The target is a bacterial PAS domain S-box protein, possibly one domain of a longer chain.

Target sequence: MAEPALVFAEPSGVVRIWNSGAESLFGHPAAEAIGQTLDLIVPPDYRERHWAGYRAAMAASDGNIDHASFNIPALHRDGTVMRVEVRLLVLHDSRNRVAGAMAVFSADEETAPSLPRL

Starting binder, a 65-residue minibinder: SKKLEKFIKKIKKRVKKISKKDKNKSIAKKFLVFALFIASMFGGDNMSDEELDKFLKEIYERVKQ

The two are predicted to dock like this:
């Protein structure tokens, strides 16, 4: 079973954690991904909506959130758009300020639970 | 864009309506945050109200689990 991809981004959307699973899944070495924004993995047609939703979610969050999995489109380094299952978390620091979003990805869409798709 | 801002406001309104009888404020907040987060990846700003409500209700059920 492939190592899960782990990506953490600050509330601004700047990537701070990018593990070996993320390197394998998305094709970007960690040295290239850390310090970039989530645009690395968001297909171009979705970026405006993604940032609007991301910023609204970061602003609305008032405590750690976990336990939601979704199937979403994601962008590979080679320019292809793939479907990935993601478990999304919103994390807060010790003063309960939003610290960012953690995402756990896999490429195995056929074993994903029934998820909303559009 | 103003069209996208209207869509986000519509999501907030619909989320509040769907969860208005849920007295668990933690669940209602989790629903709002994930609805906002996922709308950018799945929502079209041309979705009918029925399509949007169906989508949001599916998120709500997943969040309650």
């Amino acid at each position: 079973m492939a190592e899960p991809a782990l990506v953490f981004a600050e509330p601004s959307g700047v990537v701070r954690i990018w593990n070996s699973g993320a390197e394998s899944l998305f094709g970007h070495p960690a040295a290239e991904a850390i310090g970039q924004t989530l645009d690395l993995i968001v297909p171009p047609d979705y970026r405006e909506r993604h940032w609007a939703g991301y910023r609204a979610a970061m602003a609305a969050s008032d405590g750690n959130i976990d336990h939601a999995s979704f199937n979403i489109p994601a962008l590979h380094r080679d320019g292809t758009v793939m479907r990935v299952e993601v478990r999304l978390l919103v994390l807060h620091d010790s003063r309960n300020r939003v610290a960012g979003a953690m995402a756990v990805f896999s490429a195995d869409e056929e074993t994903a639970p029934s998820l909303p798709r559009l | 864009s103003k069209k996208l801002e209207k869509f986000i406001k519509k999501i907030k309104k619909r989320v509040k309506k769907i969860s208005k009888k849920d007295k668990n404020k933690s669940i209602a907040k989790k629903f709002l945050v994930f609805a906002l987060f996922i709308a950018s990846m799945f929502g079209g700003d041309n979705m009918s109200d029925e399509e949007l409500d169906k989508f949001l209700k599916e998120i709500y059920e997943r969040v309650k689990q």

Everything below, structures and outcomes alike, is computed; no assay has tested whether any of these designs binds.

Against the target, the R62T mutant is predicted to perform worse than the parent, which stays as it is. R62 sits on the binder's helix 3, where its side chain lies against target P113 and hydrogen-bonds to the backbone of target S114. The model offers no dependable placement for T62. Threonine is shorter and uncharged, so it probably cannot replace that reach.

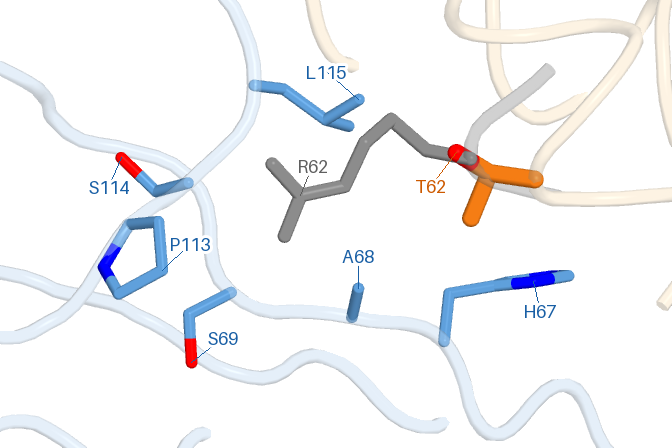
Close-up of R62T, with the old side chain in gray, the new one in orange and target residues including P113 and S114 in blue. In every panel, a dashed line is a polar contact in that particular model; the text follows the consensus of the predictions, so the two can differ.

When introduced into this binder, F42Y + F55K impairs predicted binding, and the parent is kept. F42, at the end of helix 2, rests on target I72, P73 and L118; F55, on helix 3, rests on target P116. Neither new side chain is placed with confidence. Both replacements add polarity beside nonpolar target residues, a plausible cost, though the pair cannot be separated.

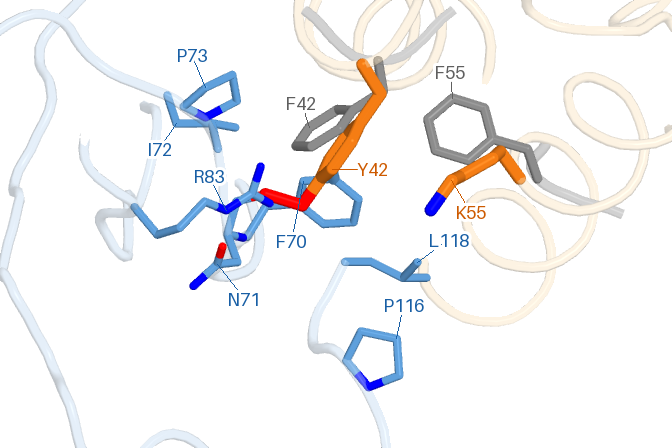
Close-up of F42Y + F55K, with target residues including I72, P73, P116 and L118.

Now, when it comes to I59W, predicted binding to the target gets worse, so the parent is unchanged. I59 is a helix 3 residue in contact with target F70. Tryptophan is also nonpolar but much larger, and the space there may not accommodate it. The mutant's pose is too uncertain to show where the ring would go.

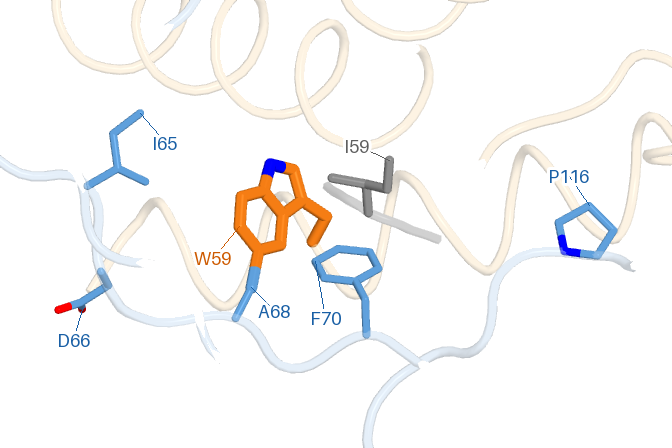
Close-up of I59W, with target residues including F70 and P116.

From what the model says, F34L likely has no effect on binding; the parent remains in place. F34, in the middle of helix 2, touches target I65, A68, F70 and L88. Leucine's contacts cannot be read reliably, but it is still a sizeable nonpolar side chain, which may be enough among these mostly nonpolar neighbors.

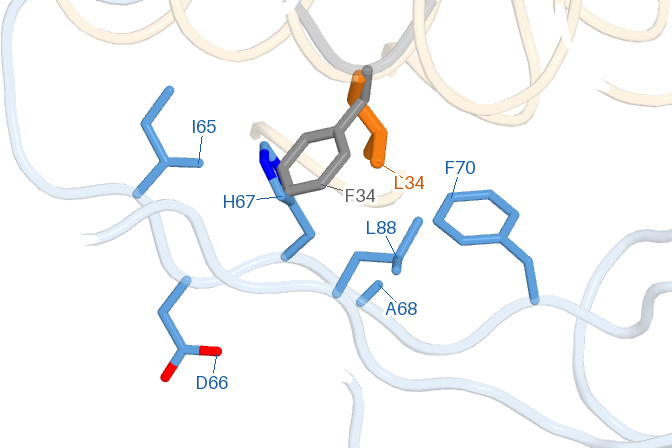
Close-up of F34L, with target residues including I65, A68, F70 and L88.

In silico, the L36Y + E58N mutant's affinity declines relative to the parent, and neither replacement is carried forward. L36, on helix 2, fits against target A56 and A57, while E58, on helix 3, makes only slight contact with target P116. The new contacts are unresolved. Tyrosine's bulk and polarity may suit the two alanines poorly, but E58N changes at the same time, so the blame is not settled.

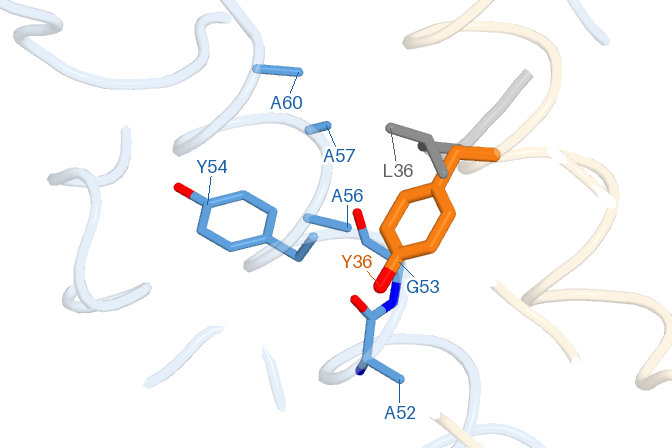
Close-up of L36Y, laid onto the earlier design's pose, with target residues including A56 and A57.

If the binder undergoes I38V, its complex with the target is expected to form about as readily, and the parent stays. On helix 2, I38 contacts target F70; V38 keeps that contact and adds target L115. Elsewhere, D45 gains a salt bridge with target R49, but G43 loses its backbone hydrogen bond to R49 and I59 loses target F70. Valine is similar in character to isoleucine, and the gains and losses may roughly cancel.

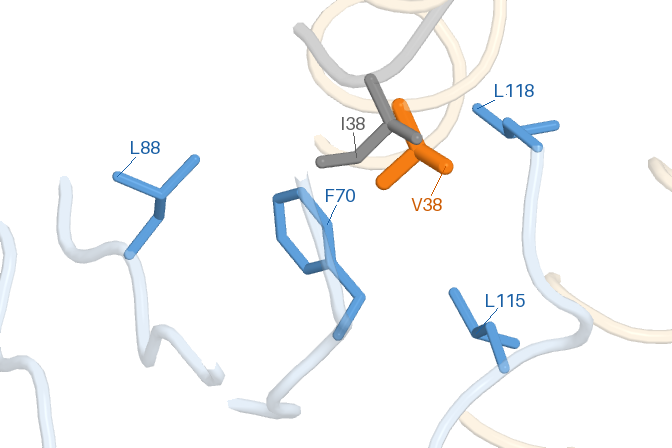
Close-up of I38V, with target residues including F70 and L115.

Against the target, the I38M mutant is predicted to perform worse than the parent, which is retained. This is the same helix 2 position beside target F70. Methionine is nonpolar too, but longer and more flexible than isoleucine or valine, so it may settle less well there. With no trustworthy pose, the contacts cannot confirm this.

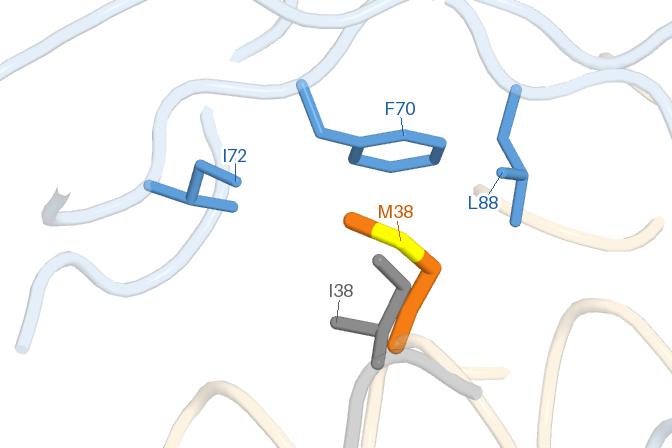
Close-up of I38M, with target residues F70, I72 and L88.

When introduced into this binder, I8A + M41Y improves predicted binding, and the double mutant becomes the new parent. I8, on helix 1, only grazes target G53 and A56, and A8 still grazes A56. On helix 2, M41 touches only target H50, whereas Y41 reaches V42, Y46, H50 and P73 and hydrogen-bonds to the backbone of P73. The aromatic, polar tyrosine probably suits this mixed surface better, though I8A is not tested separately.

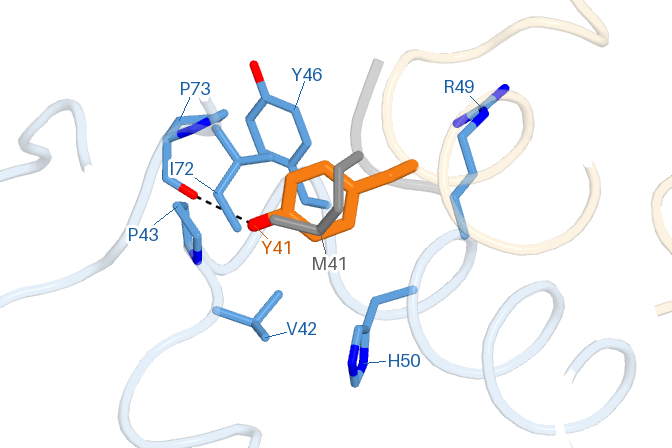
Close-up of M41Y, with target residues including V42, Y46, H50 and P73.

Now, when it comes to F42V + E58H, predicted binding to the target gets worse, and the parent is not replaced. In this parent F42 contacts target I72, P73 and L115; V42 keeps only L115. On helix 3, E58 goes from a light touch on target L118 to H58 sitting against target P113. Valine's smaller size may leave the I72 and P73 surface uncovered, but the two replacements remain entangled.

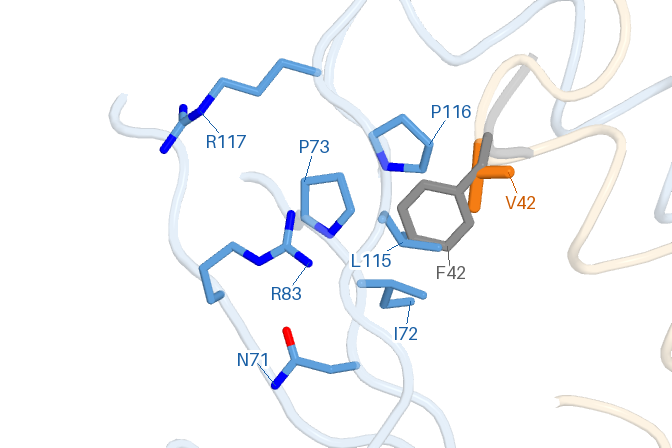
Close-up of F42V, with target residues including I72, P73 and L115.

From what the model says, S40T likely diminishes binding, so the parent keeps S40. This helix 2 serine lightly touches target R49 and G53. T40 makes fuller contact with both and adds target A52, while V33 and F37 also gain contacts. The contacts therefore do not explain the decline.

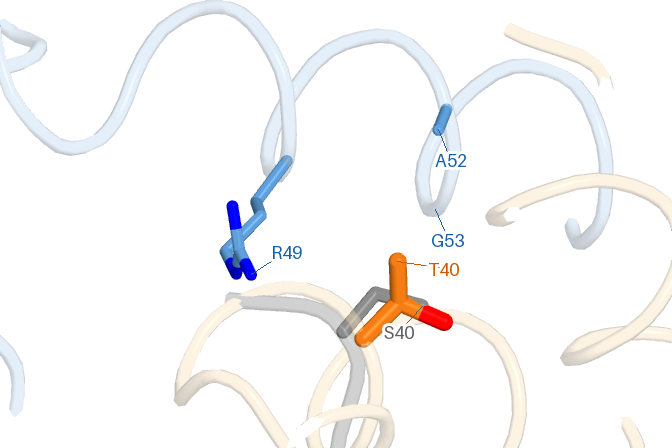
Close-up of S40T, with target residues R49, A52 and G53.

In silico, the F55W + E58W mutant's affinity falls far below the parent's, and the parent stands. On helix 3, F55 lies against target L118 and E58 barely meets it. No reliable pose emerges for either tryptophan. Two large side chains on one face of the helix may be too much to fit, but the model does not show which matters more.

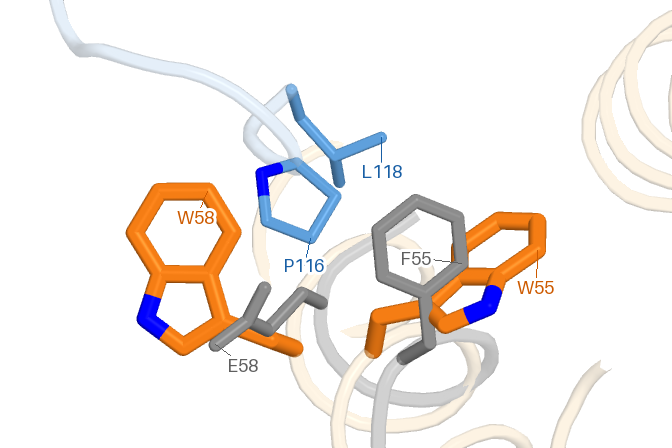
Close-up of F55W + E58W, laid onto the earlier design's pose, with target residues P116 and L118.

If the binder undergoes L4F + G43P, its complex with the target is expected to form far less readily, and the parent is kept. L4, on helix 1, rests on target E48 and A52; G43, in the loop after helix 2, just touches target R49. The mutant's contacts are not resolved. Phenylalanine is bulkier and proline is more rigid than the residue it replaces, so either could disturb the fit.

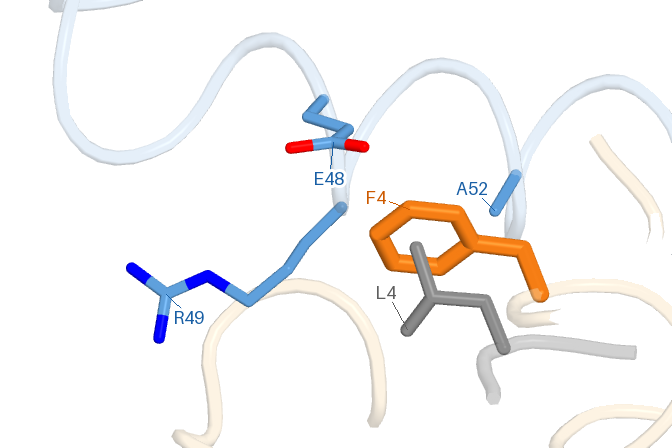
Close-up of L4F, with target residues E48, R49 and A52.

Against the target, the F37S mutant is predicted to perform far worse than the parent, which carries on. F37, on helix 2, is in contact with target Y54 and L88. Serine is small and polar, so it probably gives up most of the nonpolar contact there, although its own placement is uncertain.

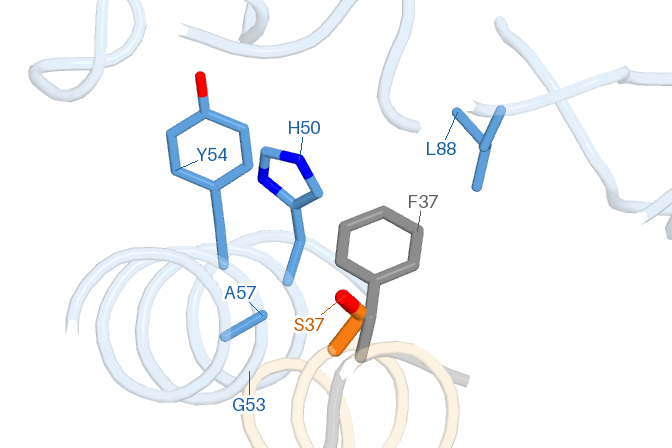
Close-up of F37S, laid onto the earlier design's pose, with target residues including Y54 and L88.

When introduced into this binder, F42L improves predicted binding, and the mutant becomes the new parent. F42 is in firm contact with target I72, P73 and L115. L42 makes only light contacts, spread from N71 to P73 and from P116 to L118, while S40 gains a hydrogen bond to the backbone of target R49. Leucine stays nonpolar, but the contacts at position 42 do not account for the gain.

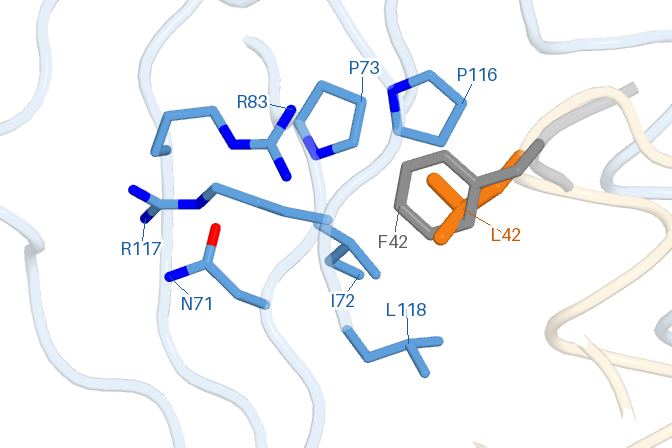
Close-up of F42L, with target residues including I72, P73 and L118.

Now, when it comes to F37Y, predicted binding to the target gets better, and Y37 joins the parent. F37 contacts target H50, Y54 and L88. Y37 keeps all three, adds G53 and A57, and forms a hydrogen bond to H50. It probably helps that tyrosine preserves the aromatic ring while adding a polar group beside the histidine.

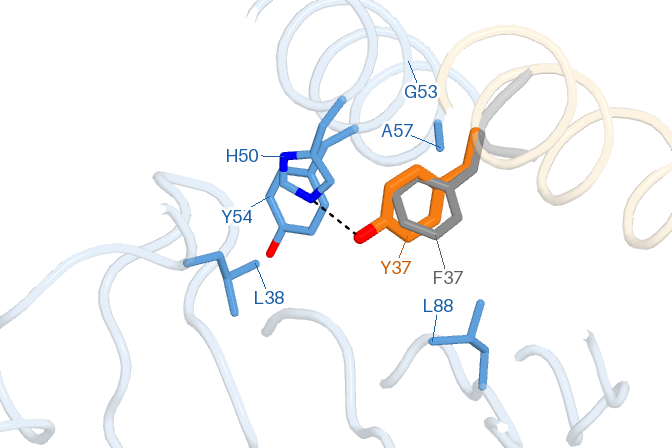
Close-up of F37Y, with target residues including H50, G53, Y54, A57 and L88.

From what the model says, S40T + N46D likely enhances binding, and the pair is carried into the parent. S40 hydrogen-bonds to the backbone of target R49 and G53; T40 instead makes side-chain contact with R49, A52 and G53. In the loop, N46 only brushes target R49, while D46 forms a salt bridge with it. That opposite charge is a likely contributor, since S40T alone scored no gain in an earlier parent, but the background has changed and N46D is never tried by itself.

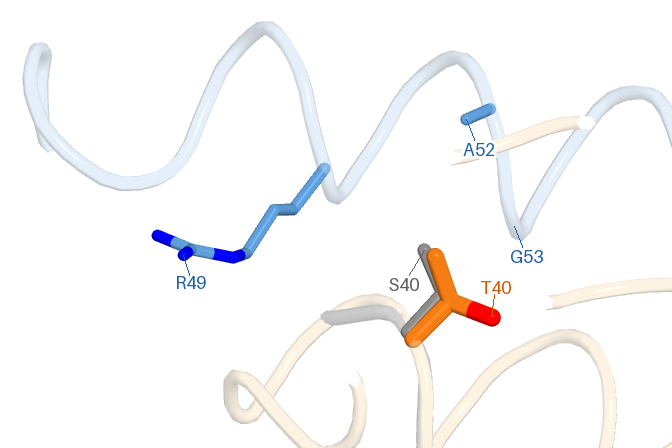
Close-up of S40T, with target residues R49, A52 and G53.

In silico, the K29R + K30Y mutant's affinity drops far below the parent's, and both lysines stay. On helix 2, K29 forms a salt bridge with target D62 and hydrogen-bonds to the backbone of A60; K30 forms a salt bridge with target D66 and hydrogen-bonds to the backbone of H67. The replacements have no confident placement. Arginine keeps the positive charge but tyrosine does not, so losing charge at position 30 may matter, though the pair is not split.

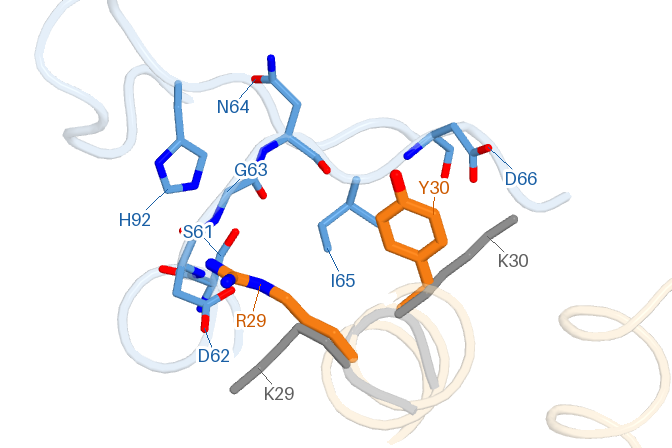
Close-up of K29R + K30Y, laid onto the earlier design's pose, with target residues including D62 and D66.

The best design is therefore the S40T + N46D mutant, which also carries I8A, M41Y, F42L and F37Y. It is predicted to bind far better than the starting binder.

Final binder: SKKLEKFAKKIKKRVKKISKKDKNKSIAKKFLVFALYIATYLGGDDMSDEELDKFLKEIYERVKQ

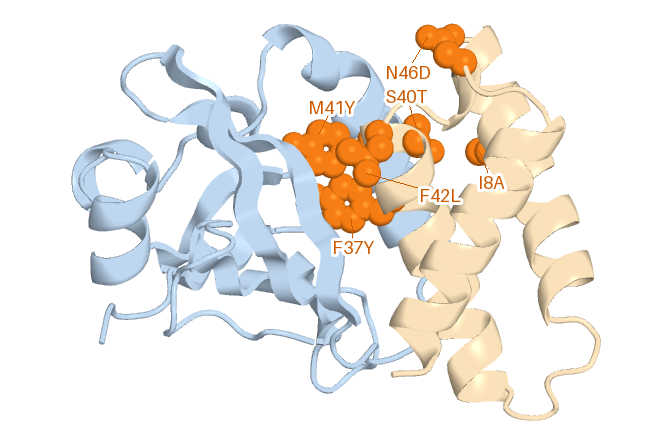
The whole final complex, with the target in pale blue, the binder in pale orange and the side chains that differ from the start as orange spheres.

What the predictions favor is a helix 2 that carries most of the interface. Its center should be nonpolar: V33, F34, L36 and I38 cover target A56, A57, I65, F70 and L88. Leucine looks tolerable at 34 and valine at 38, but methionine at 38 does not. Position 37 wants an aromatic ring, with tyrosine favored over phenylalanine beside target H50 and serine strongly disfavored. Tyrosine also looks good at 41, near H50 and the backbone of P73, with the caveat that it arrived with I8A. At 42, leucine is preferred to phenylalanine; tyrosine and valine appear only in losing pairs.

Charge matters at the edges. The lysines at 29 and 30 face target D62 and D66 and are best left alone, while D45 and D46 answer target R49. K3 lies close to that same arginine with like charge, an untested spot worth examining. Threonine at 40 is favored only alongside D46, in the later background.

On helix 3, the predictions favor keeping I59 against target F70 and R62 near the backbone of the target's strand, where it now meets S69. Tryptophan at 59 and threonine at 62 both look unfavorable, as does the tryptophan pair at 55 and 58. On helix 1, L4 covers target E48, R49 and A52, and its only replacement, phenylalanine, fails together with G43P. Overall, avoid extra bulk where the fit is already close, polar groups without a partner, and the loss of positive charge beside the target's aspartates.